User: The target is a bacterial peptidyl-prolyl cis-trans isomerase: MRRVLEGDTVSLHLVARVAGTGELLDSTRETNEPLSFVVGRHTVIPGLEDAVTGMSVGEVRSVDVSPERAFGLRDERRVTEIERDRVPPEAEEGDILRVDGAPMKVIEITGSFVVVDGNHPLAGKALSLEVELLDIAGVAPAAGGAPA
The starting antibody Fv is: VH: EVQLQQSGPELVQPGASVKISCKTSGYTFTDDSIHWVKQSHGKSLEWIGGIDPGTGGPSYKQSFKDKATLTVDKSSSTAYMELNSLTSEDSAVYYCATERFDYWGQGTLVTVSA VL: DILLTQSPAILSVSPGERVSFSCRASQSVNKFLHWFQQRINGSPRLLIEYATLPESGIPSRFSGSGSGTDFTLTINSVESEDIADYYCQQSGIFRITFGSGTKLEIK

In silico complex, binder last:
Amino acid sequence: MRRVLEGDTVSLHLVARVAGTGELLDSTRETNEPLSFVVGRHTVIPGLEDAVTGMSVGEVRSVDVSPERAFGLRDERRVTEIERDRVPPEAEEGDILRVDGAPMKVIEITGSFVVVDGNHPLAGKALSLEVELLDIAGVAPAAGGAPA
Amino acid sequence: EVQLQQSGPELVQPGASVKISCKTSGYTFTDDSIHWVKQSHGKSLEWIGGIDPGTGGPSYKQSFKDKATLTVDKSSSTAYMELNSLTSEDSAVYYCATERFDYWGQGTLVTVSA
Amino acid sequence: DILLTQSPAILSVSPGERVSFSCRASQSVNKFLHWFQQRINGSPRLLIEYATLPESGIPSRFSGSGSGTDFTLTINSVESEDIADYYCQQSGIFRITFGSGTKLEIK
Repeated sequence: MRRVLEGDTVSLHLVARVAGTGELLDSTRETNEPLSFVVGRHTVIPGLEDAVTGMSVGEVRSVDVSPERAFGLRDERRVTEIERDRVPPEAEEGDILRVDGAPMKVIEITGSFVVVDGNHPLAGKALSLEVELLDIAGVAPAAGGAPA
Repeated sequence: EVQLQQSGPELVQPGASVKISCKTSGYTFTDDSIHWVKQSHGKSLEWIGGIDPGTGGPSYKQSFKDKATLTVDKSSSTAYMELNSLTSEDSAVYYCATERFDYWGQGTLVTVSA
Repeated sequence: DILLTQSPAILSVSPGERVSFSCRASQSVNKFLHWFQQRINGSPRLLIEYATLPESGIPSRFSGSGSGTDFTLTINSVESEDIADYYCQQSGIFRITFGSGTKLEIK
């Protein structure tokens, strides 16, 4: 029974949610258009690579992924105050502003300053992944190569 | 100034392959993924896949995983897309774009003669 | 893939009118929804990032709103240079989808 190893190209169905709240982040099942990637190339979050490693075709896994294995921990240095006059007067909490070229979320507005958050929106959030492995492509050569 | 310069138009026979280049300048090549997008005449944009130029790791829309092969050459700051087994359905303009889609190449027209 | 349905397919308006473009996602995309303009014979141009954030250099007449599944691009006073196709795009965690597009025509 072939199992996923580093270096394999996999195709899978994925349902990703924020752990705890259940907010849907992504689902391949609604359109039946699977995700494909090469394991170990860091083109997806580490928690998804962890989840698929060792899976066989047809297997379904549900895993919780810590923030460290998803989009990282919050970095409080990315939360800063800016002068109120740099912000449009109609701005509200939750709005996204461009501050020095970067998108920043408004998290607090006072009469003197605005607190903006430059963290990735999913920083500090654990994820819940449901993964169904559909295919392992790039199969090791029968004659000579070890799978990576 | 960030620029993505694509290779010129291709007129090809059915069953052939074509390799499109996307040479980048004006930023550090390994900072952004490169995306590839298909646009058939008069139709919407369709994401093909993307590639991390640091690792060379591609991701594909499932419908393109057997059609397209994405690669990079870090020494020349160039991304490539190879399309294989061409049919008339592959006739389209193909774009490369940076990770945020804030910079796009000029497009490469591929015409597969029937 | 997440389907992005844009409506209507064609908008015909007079110069100076306010116009709104609709984009509806088949599942929540939170605020990871972006808007593009494509003039005839041109490459797509990023207008609005994260549903509401204008890209640098975009005329102030363009604005975006919405979150979750329903998103709107608005031009508050259409100019002739705005003749173009408009696309929404979602940039999910792992995949990217473009909407069906809306063509803007000026009467």

Where do they meet?

Reply: L: marks the binder's light chain and H: its heavy chain; unprefixed residues are the target's, and numbering is sequential along each chain. CDR-L3 sits against a hydrophobic patch including Leu14, Leu25, Leu35 and Ile45. CDR-H2 lies beside the Arg41–Thr43 loop, and CDR-L2 meets Ile96–Arg98. All structures and effects on binding here are computed, not measured in a laboratory.

User: The first step is L:Arg95→Pro in CDR-L3. The arginine salt-bridges Asp26, hydrogen-bonds to the Ser27 and Glu33 backbones and rests on Thr28. Is binding tighter?

Reply: No, it is predicted to be far weaker. The variant cannot be placed reliably, probably because proline removes those polar links and constrains the loop.

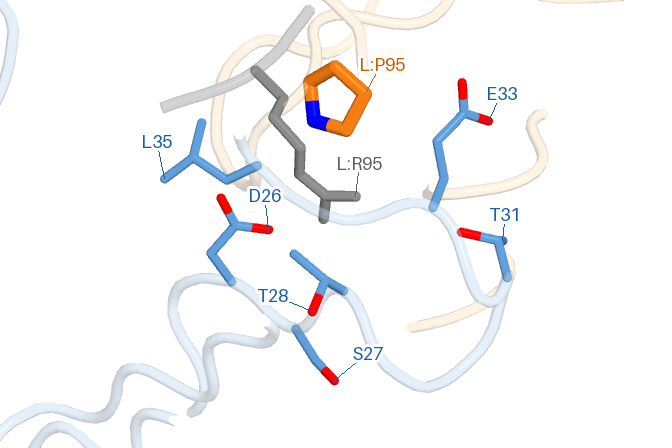
L:Arg95→Pro, overlaid on the earlier pose near Asp26, Ser27 and Glu33, with the old side chain gray, the new orange and target residues blue. Dashes in these pictures mark polar contacts in a single prediction; the description keeps to bonds found in a majority of the models.

User: H:Asp52 in CDR-H2 only grazes His42 and Thr43. Does H:Asp52→Asn reduce affinity?

Reply: No, predicted affinity rises, making this the current lead. Asparagine hydrogen-bonds to the Arg41 and His42 backbones, plausibly because its amide can donate to carbonyls where aspartate cannot.

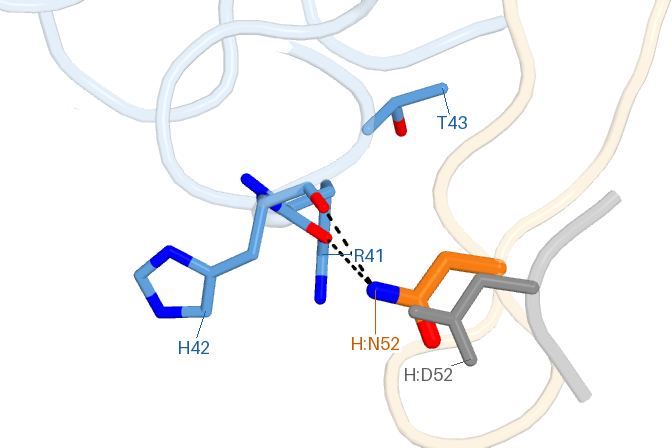
H:Asp52→Asn with Arg41, His42 and Thr43.

User: Nearby, H:Gly57 brushes Arg41 and Thr43. Is binding better with H:Gly57→Tyr?

Reply: No, it is modelled as worse. Tyrosine lies against Arg41, but H:Asn52 loses its bond to His42 and H:Thr55 its hold on Arg41. The ring seems to crowd the loops apart.

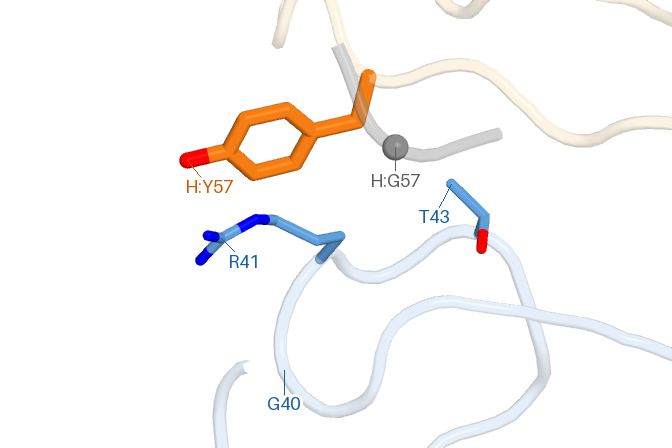
H:Gly57→Tyr with Gly40, Arg41 and Thr43.

User: H:Ser33 in CDR-H1 has no consistent target contact. Would H:Ser33→Lys be an upgrade?

Reply: Yes, a predicted upgrade, and it becomes the current lead. Lysine hydrogen-bonds to the Thr43 backbone, apparently spanning a gap too wide for serine. H:Ser59 also settles against Thr43.

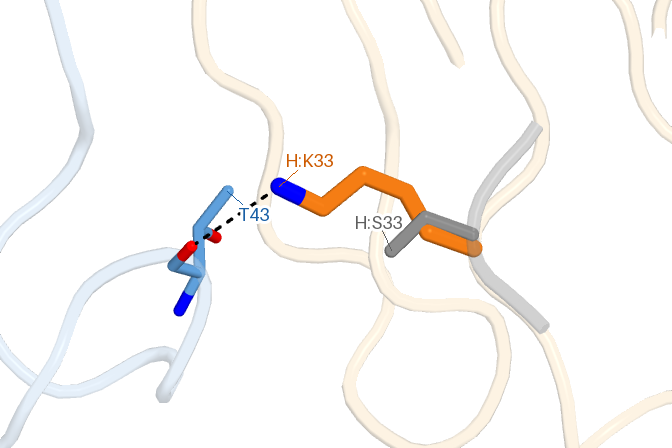
H:Ser33→Lys with Thr43.

User: L:Gly92 in CDR-L3 skims Leu25 and Asp26. Would L:Gly92→Tyr loosen the grip?

Reply: Yes, the predicted grip loosens. Tyrosine meets Leu25, but heavy-chain contacts with Thr43 and Pro34 disappear, suggesting that the bulk shifts the whole binder.

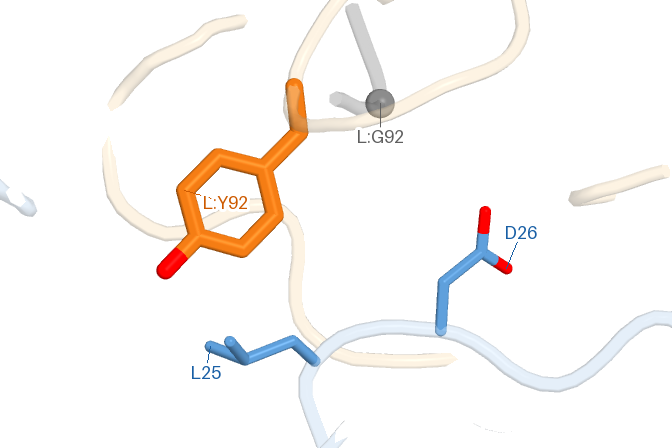
L:Gly92→Tyr with Leu25 and Asp26.

User: Next door, L:Ile93 sits against Leu25 and Phe71, its backbone bonded to Asp26. Does L:Ile93→Phe bind more tightly than the current lead?

Reply: No, predicted binding is much weaker. The ring reaches further, to Ala16, Ile45 and Leu127, but backbone bonds to Asp26, Ser27 and Pro34 are lost. It may be too large to fit without displacing its neighbours.

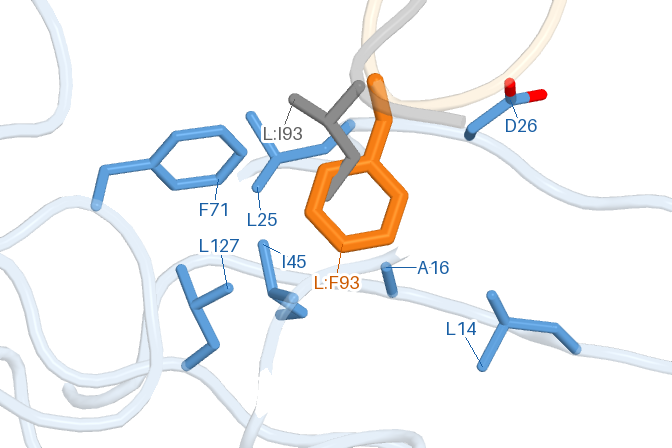
L:Ile93→Phe with Ala16, Leu25, Ile45, Phe71 and Leu127.

User: L:Glu55 in CDR-L2 salt-bridges Arg98. Does L:Glu55→Gln reduce affinity?

Reply: No, computed affinity stays about level, so the lead stands. Glutamine hydrogen-bonds to Arg98, which may suffice while L:Glu49 still supplies a negative charge.

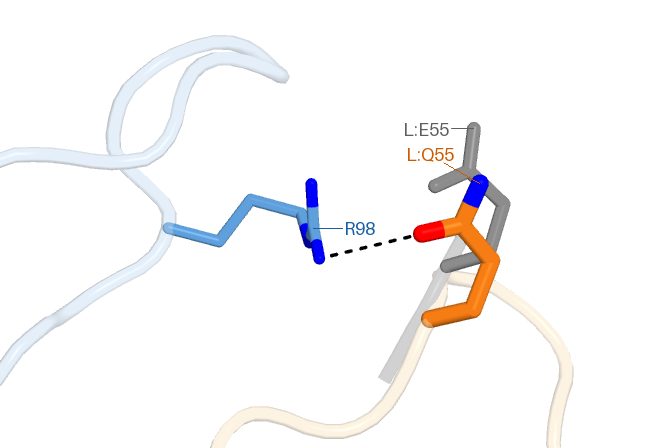
L:Glu55→Gln with Arg98.

User: H:Ser59 in CDR-H2 touches Thr43. Is binding better with H:Ser59→Ile?

Reply: Yes, it is predicted to be far better, and this is now the current lead. Isoleucine keeps Thr43 and adds Leu35 and Phe37, while H:Trp47 also meets Leu35. It likely covers a hydrophobic surface that serine leaves exposed.

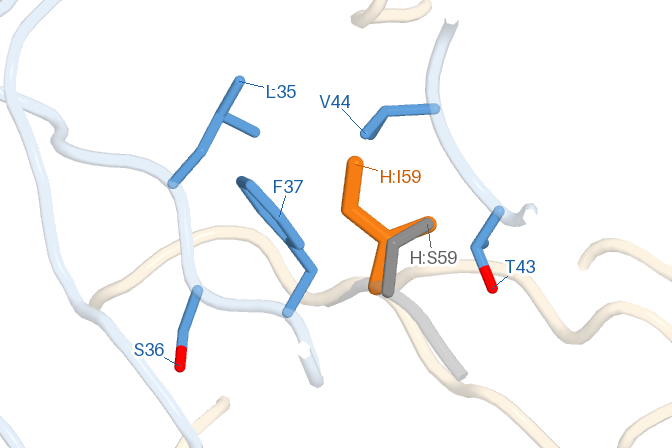
H:Ser59→Ile with Leu35, Phe37 and Thr43.

User: Its neighbour H:Pro58 rests on Val38. Would H:Pro58→Ser be an upgrade?

Reply: No, a large predicted downgrade. The serine's backbone bonds to Thr43, but the Val38 contact goes. That alone hardly explains the size of the drop; proline may also hold the loop in shape.

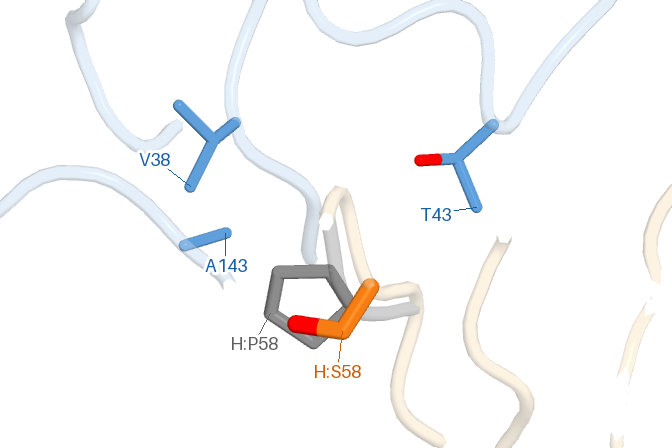
H:Pro58→Ser with Val38 and Thr43.

User: H:Gly54, in the same loop, makes no lasting target contact. Would H:Gly54→Asp loosen the grip?

Reply: No, the modelled grip is about the same, and glycine stays. Aspartate finds no steady partner either, so the position probably lies outside the interface.

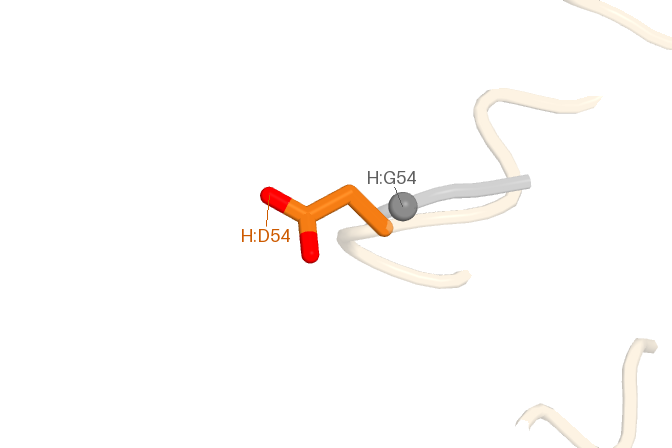
H:Gly54→Asp, with no target residue close enough to draw.

User: H:Ile59 lies on Leu35, Phe37 and Thr43. Does H:Ile59→Trp bind more tightly?

Reply: No, predicted binding is far weaker. Tryptophan keeps Phe37 and Thr43, but both it and H:Trp47 lack contact with Leu35, and H:Lys33 and H:Gly57 lose their bonds to Thr43. The space seems to suit something larger than serine but smaller than an indole.

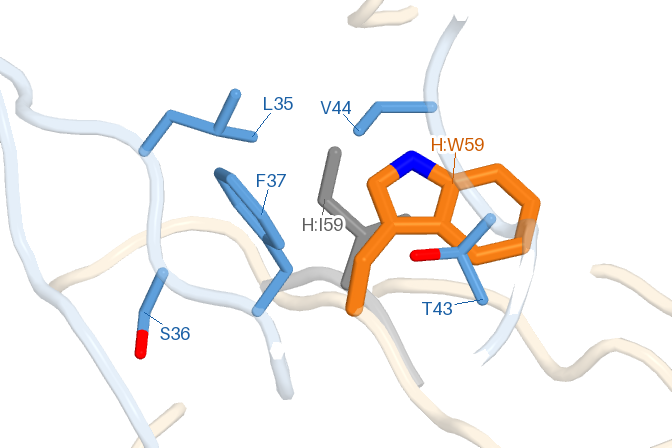
H:Ile59→Trp with Leu35, Phe37 and Thr43.

User: L:Phe32 in CDR-L1 leans on Pro121. Does L:Phe32→Gln reduce affinity?

Reply: No, predicted affinity hardly moves, and the lead is unchanged. Glutamine makes no stable contact, suggesting that Pro121 contributes little.

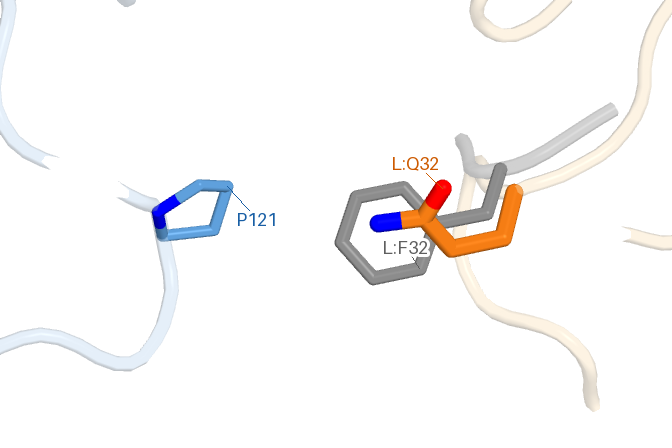
L:Phe32→Gln with Pro121.

User: In the current lead, the H:Gly57 backbone hydrogen-bonds to Thr43. Is binding better with H:Gly57→Tyr in this setting?

Reply: No, it is modelled as far worse. Tyrosine again meets Arg41, while the bonds from H:Lys33, H:Asn52 and H:Thr55 to the target loop's backbone vanish. The penalty may be larger now because there is more to disrupt.

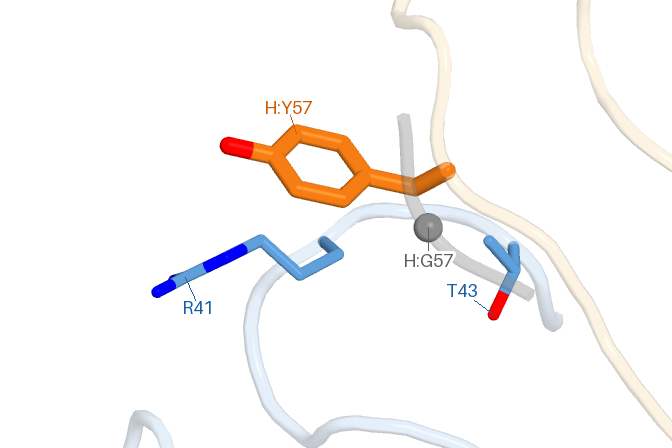
H:Gly57→Tyr with Arg41 and Thr43.

User: L:Gly92 still only skims Leu25 and Asp26. Would L:Gly92→Asn be an upgrade?

Reply: No, a predicted downgrade. Asparagine touches and hydrogen-bonds to Asp26, so the contacts don't explain it. Since tyrosine also fares worse, the loop may need glycine's small size or backbone freedom.

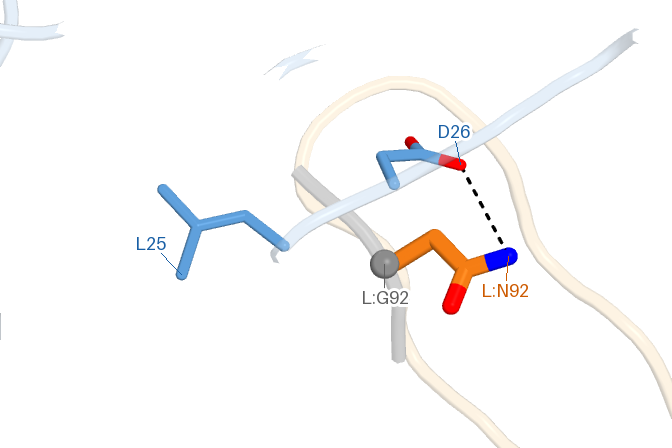
L:Gly92→Asn with Leu25 and Asp26.

User: Back at L:Phe32, against Pro121, would L:Phe32→Tyr loosen the grip?

Reply: No, the expected grip stays about the same, so phenylalanine remains. Tyrosine keeps the Pro121 contact. Together with glutamine, this suggests a tolerant position.

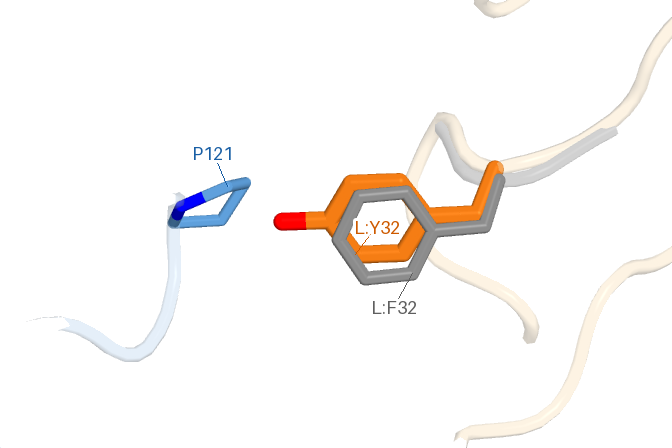
L:Phe32→Tyr with Pro121.

User: L:Ser56 in CDR-L2 lies just within reach of Arg98. Does L:Ser56→Lys bind more tightly?

Reply: No, predicted binding is essentially unchanged, and serine stays. Lysine has no steady partner and probably points into solvent. A salt bridge appears between L:Lys31 and Asp95, without evident benefit.

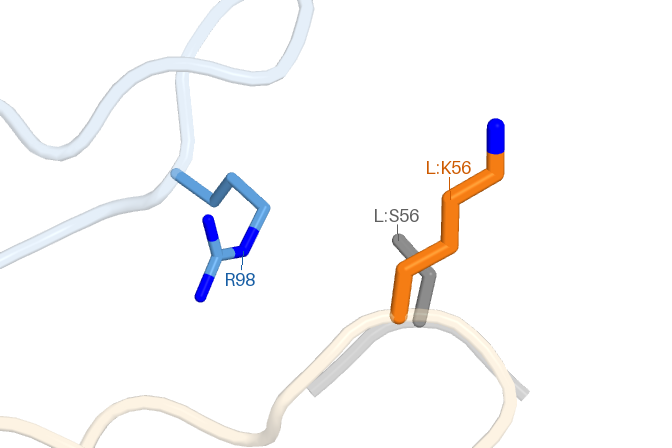
L:Ser56→Lys with Arg98.

User: Which design is best overall?

Reply: The one carrying H:Asp52→Asn, H:Ser33→Lys and H:Ser59→Ile. It is predicted to bind far better than the start, with a confidently modelled interface.

Its sequence is: VH: EVQLQQSGPELVQPGASVKISCKTSGYTFTDDKIHWVKQSHGKSLEWIGGINPGTGGPIYKQSFKDKATLTVDKSSSTAYMELNSLTSEDSAVYYCATERFDYWGQGTLVTVSA VL: DILLTQSPAILSVSPGERVSFSCRASQSVNKFLHWFQQRINGSPRLLIEYATLPESGIPSRFSGSGSGTDFTLTINSVESEDIADYYCQQSGIFRITFGSGTKLEIK

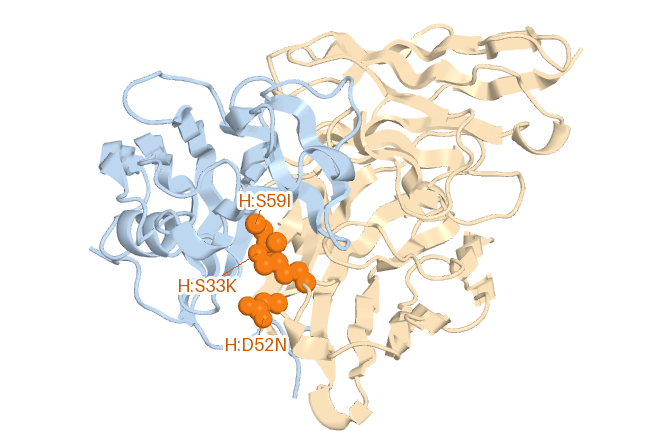
The final complex, with the target pale blue, the binder pale orange and the changed side chains as orange spheres.

User: What does this target want from a binder?

Reply: The predictions favor hydrogen-bond donors facing the Arg41–Thr43 backbone, supplied by H:Asn52 and H:Lys33, and a medium-sized hydrophobic side chain, H:Ile59, over Leu35 and Phe37. In CDR-L3 they favor keeping L:Ile93 against Leu25 and Phe71, and L:Arg95 along Asp26–Thr28. L:Phe94 sits in the hydrophobic patch throughout, though no step tests it.

They also favor retaining H:Gly57, H:Pro58 and L:Gly92, which probably preserve loop shape and close approach. H:Gly54, L:Phe32, L:Glu55 and L:Ser56 tolerate the substitutions tried but gain nothing. The things to avoid are proline in place of L:Arg95 and aromatic bulk in place of H:Gly57, H:Ile59, L:Gly92 or L:Ile93, where the larger rings cost backbone hydrogen bonds in the models.